# A minibinder against a response regulatory domain

The target is a response regulatory domain-containing protein from unclassified Elusimicrobiota.

Target sequence: MPKTILAVDDEESLLRLYERALSDRGYMITLANGTTRARALMGANSYDLLITDLMLGDGSGTELIELAAAGNGKTKCILITGSVKHCEMPLFAEKYGLKGFFEKPFSIEALQGLVKEILQEPA

Starting minibinder sequence: MEKEEKVEFKGFKINVRISEDILEVEIKAEDGELIKARARKGEIFKLGKFAFGLGSLWEEFLERPEKLLEFVKKWLEVYIERRKRKQ

Computed backbone of the complex, before any changes:
């Protein structure tokens, strides 16, 4: 039973990178280019992991994280950003229950490692 | 070249060290070690249950290590507040 991942970012090239890197590791990955598409997918499906950018063209990744928390509460979240201040990262992580928080630019290998660790954690 | 910052904060002793290759954070309570964390540049840096990919923040912390200390102080504040809620 492969783990399911929803990855959300408005940069097409990053979405393609997620798809390649995570599909090669045996995950079922779904891509969304913004909050509108992501909300529709989350309304129709459950995911084990949400990976989202904070700043999307049509909204904020925090909206998606909140939607995941309001659902069955089992979806784990990673936030990726290029704009949050260093001293606010721990507060954001606690407020939203994040498993991981990446500042751009980031290592795809580091992300792959964290995803493996998160999806092997007991509930 | 390694840079180091130390402070006492809310009864904890914090020591942060960072170089071009390695970041280390040590936090000691009165009764012993709370955190000893280490990461190579590009690796995930873990403080307690949180995992961080530092990205360009690594260079900022190396240039201005007081910012790394601010980051760790904020993590500690979150830790203390979380512990209070469990009591």
């Amino acid at each position: 039973m492969p783990k399911t991942i929803l990855a959300v970012d408005d940069e097409e090239s990053l979405l393609r990178l997620y798809e390649r890197a995570l599909s090669d590791r045996g995950y079922m990955i779904t891509l969304a280019n913004g909050t509108t598409r992501a909300r529709a997918l989350m309304g129709a499906n459950s995911y084990d992991l949400l990976i989202t950018d904070l700043m999307l063209g049509d909204g904020s990744g925090t909206e998606l994280i909140e939607l995941a928390a309001a659902g069955n509460g089992k979806t784990k979240c990673i936030l990726i950003t290029g704009s949050v201040k260093h001293c606010e990262m721990p507060l954001f992580a606690e407020k939203y229950g994040l498993k991981g928080f990446f500042e751009k630019p980031f290592s795809i290998e580091a992300l792959q490692g964290l995803v493996k660790e998160i999806l092997q954690e007991p509930a | 070249m390694e840079k180091e910052e130390k402070v006492e904060f809310k009864g904890f002793k914090i020591n942060v060290r960072i170089s071009e290759d390695i970041l280390e954070v040590e936090i000691k309570a009165e009764d012993g070690e709370l955190i000893k964390a280490r990461a190579r540049k590009g690796e995930i840096f873990k403080l307690g249950k949180f995992a961080f990919g530092l990205g360009s923040l690594w260079e900022e912390f190396l240039e201005r290590p007081e910012k790394l200390l601010e980051f760790v102080k904020k993590w500690l504040e979150v830790y203390i507040e979380r512990r209070k809620r469990k009591q």

Every structure and binding effect described here is a computed prediction rather than a measurement.

## 1. A to P at position 51

The first variant carries A to P at position 51, and its predicted binding is stronger than that of the starting design. The binder's A51 lies in a strand, hydrogen bonding backbone to backbone with target F101 and touching target L114. Proline keeps both contacts and adds target K99 and G100. Its binder neighbor F50 also trades target E94 for L98, K99 and G100.

Proline often disrupts strands, but here its ring seems to improve the fit while sparing the pairing. This variant becomes the baseline.

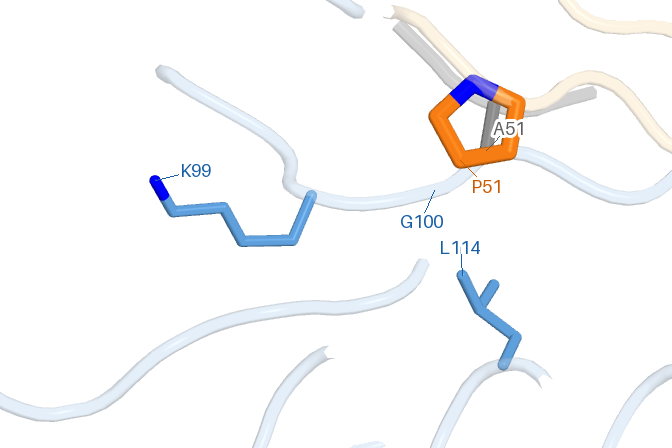
A to P at position 51, with the old side chain in gray, the new one in orange and target K99, G100 and L114 in blue. Throughout, dashed lines are the polar contacts of just the one model drawn; the text counts only contacts that most of the models share.

## 2. V to L at position 78

With V to L at position 78, predicted binding is essentially unchanged. Valine, in the binder's second helix, rests against target P90 and E94. Leucine also reaches target L91, while the binder's F71 loses touch with target H86. The longer side chain brings no evident net gain, so the baseline keeps valine.

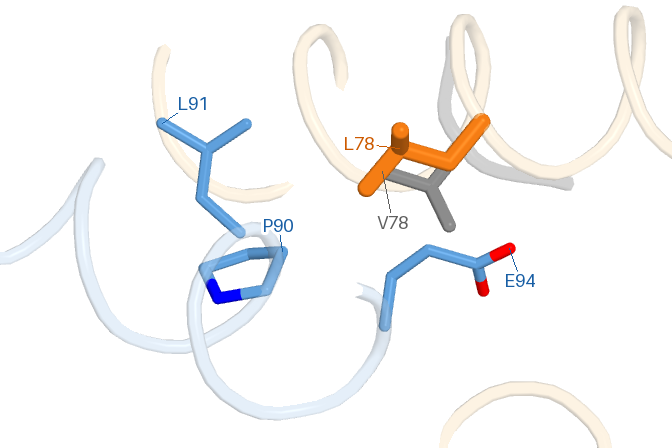
V to L at position 78, beside target P90, L91 and E94.

## 3. F to Y at position 52

The bottom line on F to Y at position 52 is improved predicted binding. Phenylalanine, on the binder's pairing strand, lies against target M89 and P90, whereas tyrosine touches only M89 in this model. Elsewhere, the binder's V78 gains target L91 and its S56 loses a backbone hydrogen bond to target K104.

The new hydroxyl has no evident target partner, and the contacts do not explain the gain. Y52 joins the baseline.

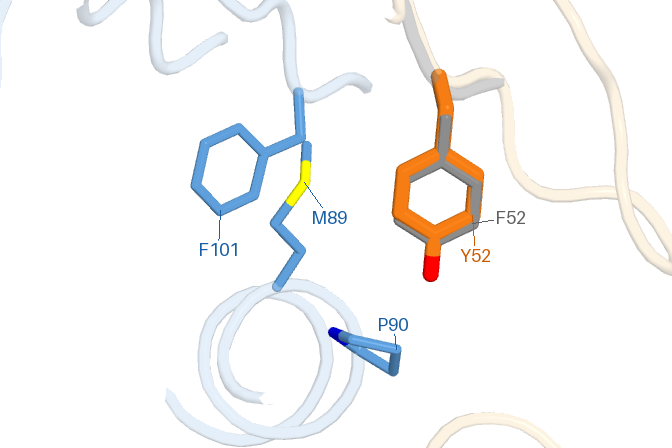
F to Y at position 52, with target M89, P90 and F101.

## 4. K to R at position 46 and V to I at position 78

For K to R at position 46 together with V to I at position 78, the predicted verdict is favorable. Arginine, on a binder strand, preserves lysine's salt bridge to target E117. Isoleucine covers target P90, L91 and E94 as valine does, and the backbone bond between binder S56 and target K104 returns.

Arginine offers more hydrogen-bonding geometries, and isoleucine adds nonpolar bulk while keeping valine's branching. Either could help, but their effects cannot be separated. Both are carried forward.

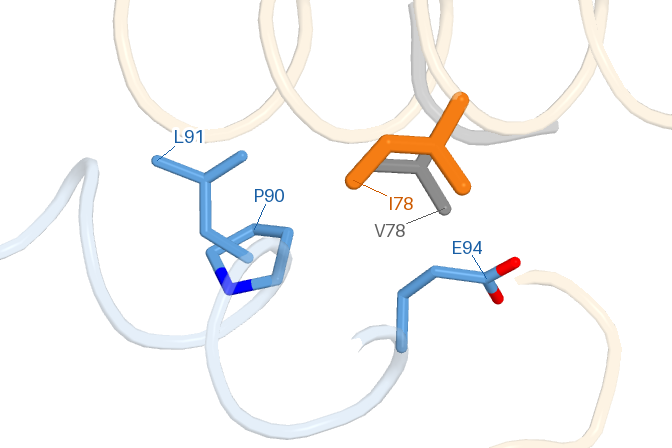
V to I at position 78, against target P90, L91 and E94.

## 5. L to Y at position 54 and L to H at position 57

For the binder carrying L to Y at position 54 and L to H at position 57, predicted association is strongly disfavored relative to the baseline. The binder's loop residue L54 only grazes target E103, and tyrosine there reaches target M89. L57, in the binder's first helix, nestles among target H86, M89 and E103. Histidine gives up M89 and hydrogen bonds to E103 and the H86 backbone.

Those bonds may not repay the cost of burying a polar ring, although the tyrosine could also be responsible. Neither substitution is kept.

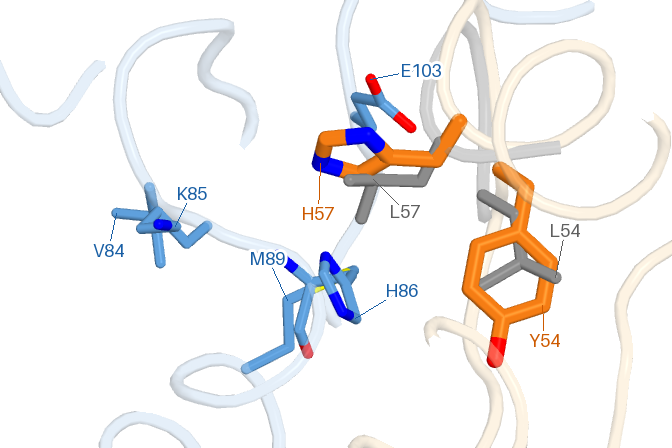
L to Y at position 54 and L to H at position 57, near target H86, M89 and E103.

## 6. G to T at position 55

This step assesses G to T at position 55, and predicted binding is on par with the baseline. The loop glycine scarcely meets target E103, K104 and P105. Threonine contacts E103 and P105 and forms hydrogen bonds with both, but the binder's S56 loses its backbone pairing with target K104. The loop appears to exchange one set of interactions for another of similar worth. Glycine stays.

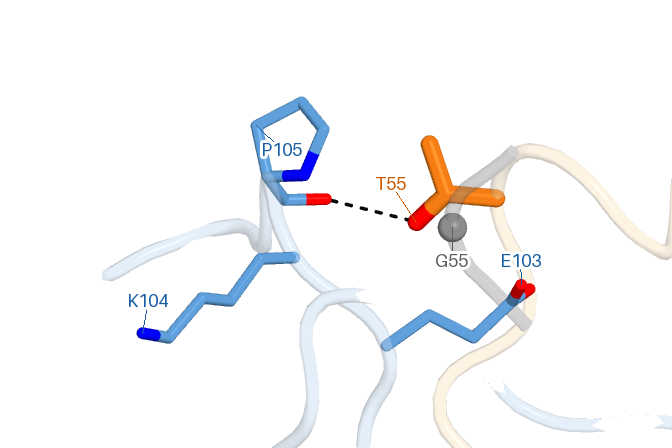
G to T at position 55, alongside target E103, K104 and P105.

## 7. F to Q at position 50 and I to F at position 78

If F to Q at position 50 is combined with I to F at position 78, binding is expected to suffer. The binder's strand residue F50 sits among target A93, L98, K99, G100 and F101, of which glutamine retains only A93. At position 78, phenylalanine keeps target L91 and E94 but loses P90. Both substitutions shed nonpolar contact, so either may contribute, and the baseline is unchanged.

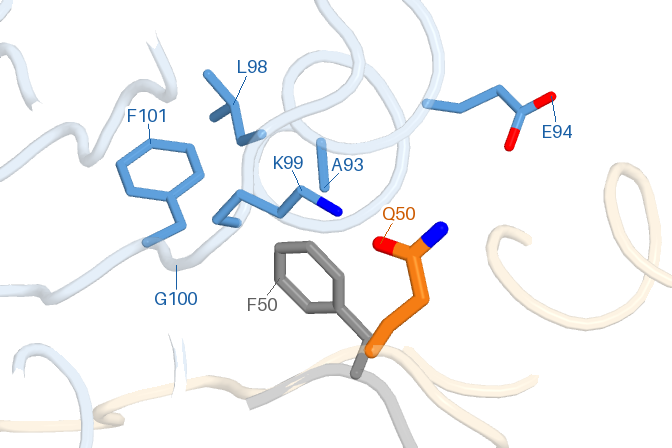
F to Q at position 50, among target A93, E94 and L98 through F101.

## 8. L to P at position 54

The upshot of L to P at position 54 is much poorer predicted binding. Leucine makes only glancing contact with target E103, yet the proline variant cannot be placed reliably on the target. Proline restricts the backbone and removes an amide hydrogen, which may disturb the neighboring binder G53 and its strand pairing. Leucine is retained.

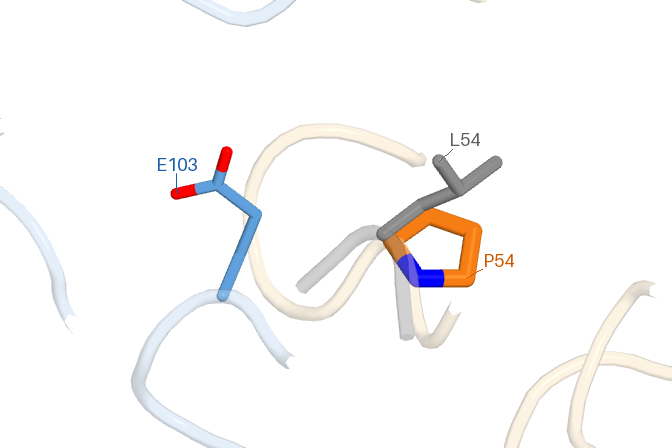
L to P at position 54, near target E103.

## 9. P to R at position 51

Turning to P to R at position 51, the predicted verdict is strongly unfavorable. Arginine keeps the backbone bond to target F101 and the contact with L114. It adds salt bridges to target E117 and E121 and a hydrogen bond to the K99 backbone. However, proline's packing against target K99 and G100 disappears, and the binder's F50 withdraws from target L98, K99 and G100.

This reverses the shift seen in step 1, suggesting that the seating of the binder's F50 matters more than extra charge pairs. Proline stays.

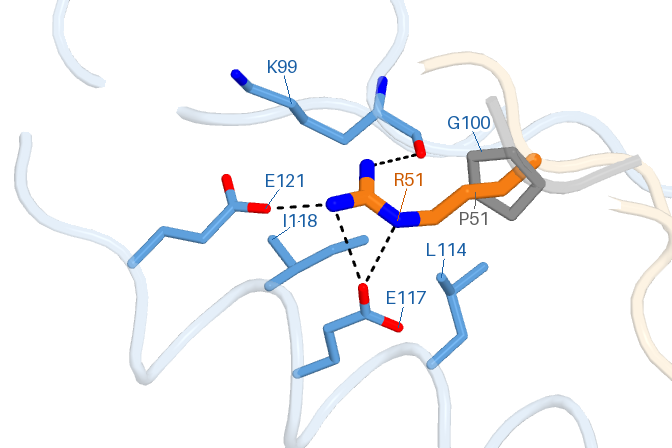
P to R at position 51, with target K99, G100, L114, E117 and E121.

## 10. F to Y at position 50 and F to S at position 71

With F to Y at position 50 and F to S at position 71, modelled association is heavily disfavored relative to the baseline. The binder's F50 normally occupies the site between target A93 and F101, while F71, on its second helix, covers target M89 and P90. No dependable bound arrangement emerges for the variant. Making both nonpolar contacts more polar is a plausible cause, though this step cannot apportion it. Both substitutions are dropped.

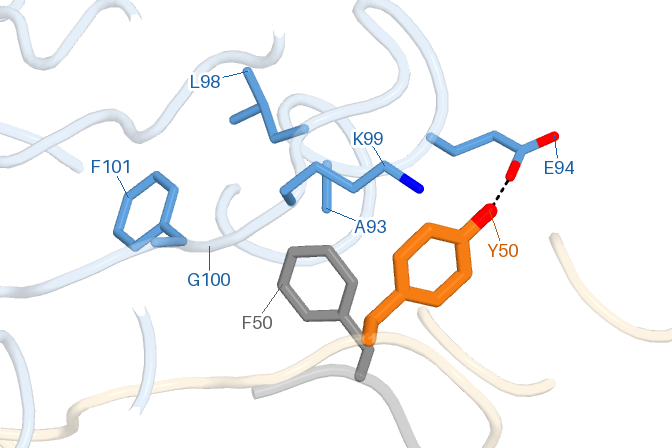
F to Y at position 50, with target A93, E94 and L98 through F101.

## 11. R to W at position 46

The variant assessed here has R to W at position 46, and its predicted binding is far weaker than the baseline's. Arginine pairs with target E117, a salt bridge that neutral tryptophan cannot form. The variant's placement is uncertain, so lost charge and awkward bulk both remain possible explanations. The baseline keeps arginine.

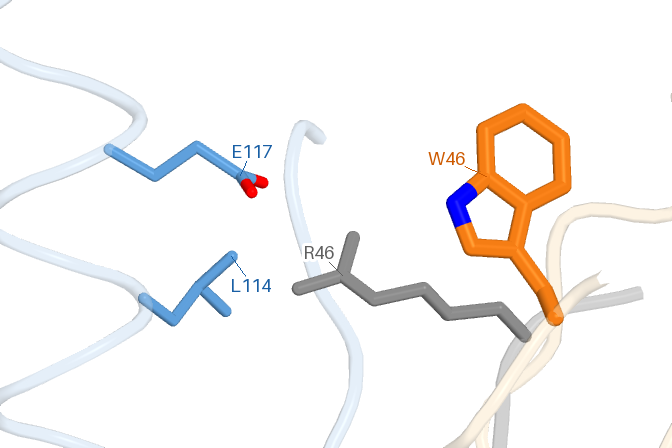
R to W at position 46, with the variant superimposed on the earlier design's pose, near target L114 and E117.

## 12. F to T at position 71

If F to T is made at position 71, binding is expected to be compromised. Phenylalanine lies against target M89 and P90. Threonine keeps P90, touches target H86 and hydrogen bonds to its backbone, but no longer reaches M89. A small polar group is apparently a poor exchange for an aromatic face against methionine. The substitution is set aside.

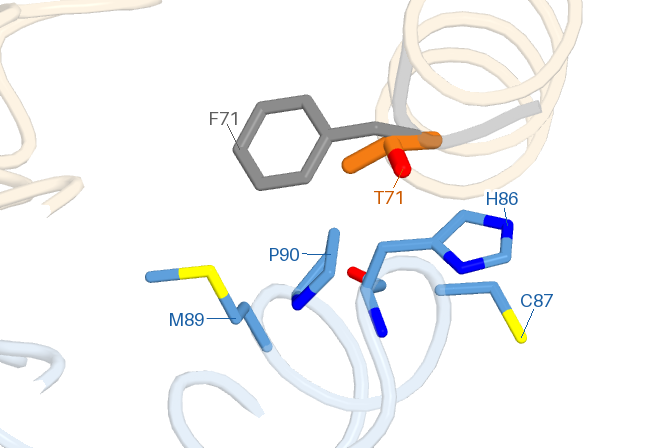
F to T at position 71, facing target H86, C87, M89 and P90.

## 13. R to F at position 82

The bottom line on R to F at position 82 is poorer predicted binding. From the binder's second helix, arginine forms a salt bridge with target E94, whereas phenylalanine finds no lasting contact with the target. Loss of the charge pair is the likely cost, and arginine stays.

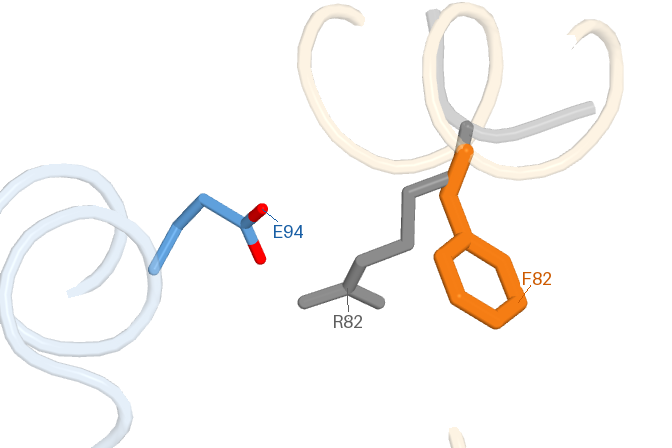
R to F at position 82, near target E94.

## 14. G to K at position 53

For G to K at position 53, the computed verdict is strongly unfavorable. This glycine on the binder's pairing strand hydrogen bonds to the backbones of target F101 and E103. With lysine, the model settles on no convincing complex. The close approach of the two backbones probably leaves too little room for a long side chain. Glycine is retained.

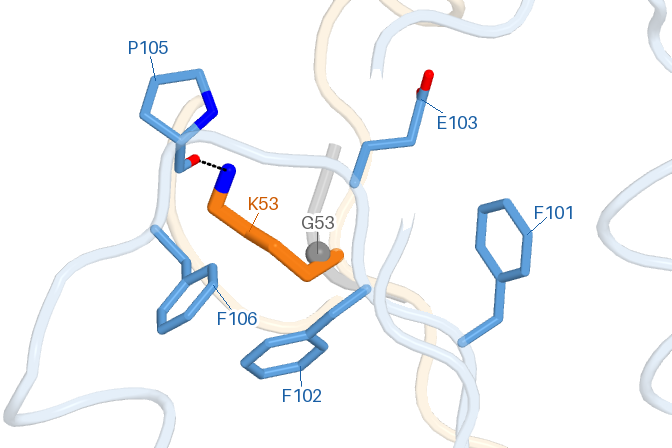
G to K at position 53, with target F101, F102, E103, P105 and F106.

## 15. R to L at position 82

For the binder carrying R to L at position 82, predicted association is strongly disfavored relative to the baseline. Leucine touches target E94 but cannot replace arginine's salt bridge. The binder also loses the contact of its P51 with target G100 and the backbone bond of its S56 to target K104.

Both nonpolar replacements at position 82 thus point to a need for charge, and the distant losses may explain why leucine fares worse. Arginine remains.

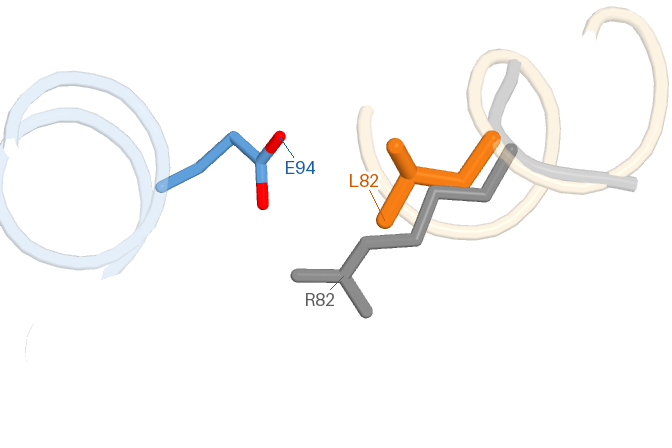
R to L at position 82, beside target E94.

## 16. F to Y at position 50

Here F to Y at position 50 is assessed alone, and predicted binding is far weaker than the baseline's. Tyrosine keeps target A93 and hydrogen bonds to target E94, but abandons L98, K99, G100 and F101. The hydroxyl seems to draw the ring out of its site toward a polar partner. This substitution could by itself account for the loss in step 10, and it is not adopted.

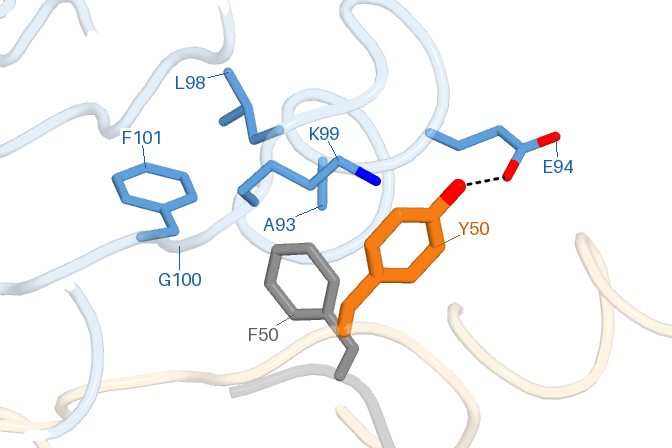
F to Y at position 50, among target A93, E94 and L98 through F101.

## 17. F to Q at position 50 and G to S at position 53

If F to Q at position 50 is paired with G to S at position 53, binding is expected to be severely compromised. Glutamine hydrogen bonds to the backbone of target L98, but of phenylalanine's packing partners it retains only A93. Serine preserves glycine's backbone bonds and touches target F102. Between them, the binder's P51 loses target K99, G100 and its backbone bond to F101.

The strand appears partly unseated, though neither substitution is tested alone. Both are discarded.

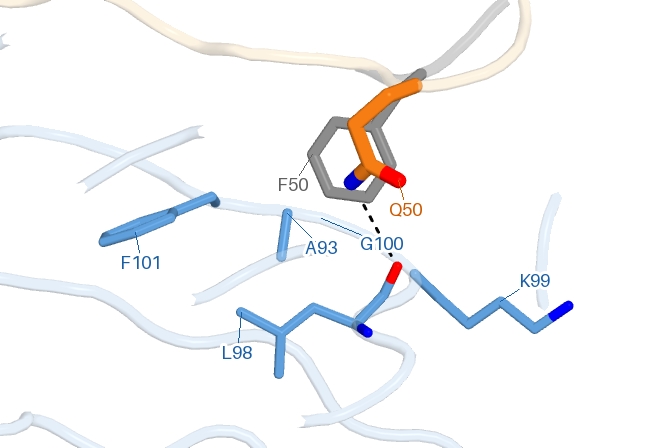
F to Q at position 50, with target A93 and L98 through F101.

## The resulting design

The best design is the baseline reached in step 4, with K to R at position 46, A to P at position 51, F to Y at position 52 and V to I at position 78. Its predicted binding is far better than the starting design's, and its interface is modelled with confidence.

Final sequence: MEKEEKVEFKGFKINVRISEDILEVEIKAEDGELIKARARKGEIFRLGKFPYGLGSLWEEFLERPEKLLEFVKKWLEIYIERRKRKQ

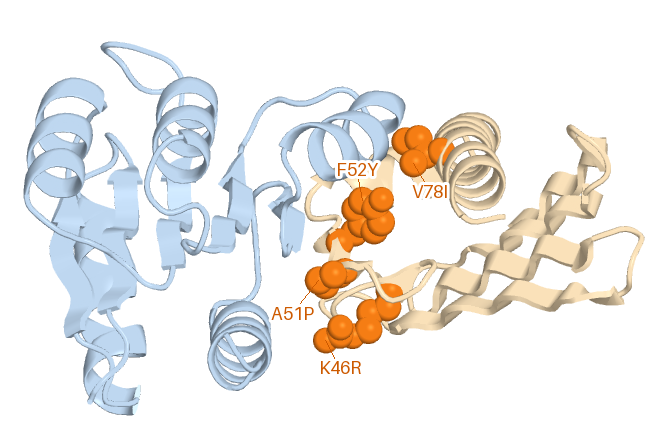
The whole final complex, with the target in pale blue, the binder in pale orange and the side chains that differ from the start as orange spheres.

## What this target wants from a binder

The predictions favor a binder strand that pairs with the backbone of target F101 and E103. Along it, they prefer phenylalanine at position 50, proline at 51, tyrosine at 52 and glycine at 53. Even an added hydroxyl at 50 is costly, as are arginine at 51, lysine at 53 and proline at 54.

Against the target helix bearing H86, M89, P90 and L91, they favor nonpolar binder side chains: leucine at 57, phenylalanine at 71 and a branched aliphatic residue at 78. They also favor positive charge at binder positions 46 and 82, opposite target E117 and E94, where the hydrophobic replacements all fare worse. Above all, the predictions argue against giving up well-seated nonpolar packing for additional hydrogen bonds or salt bridges.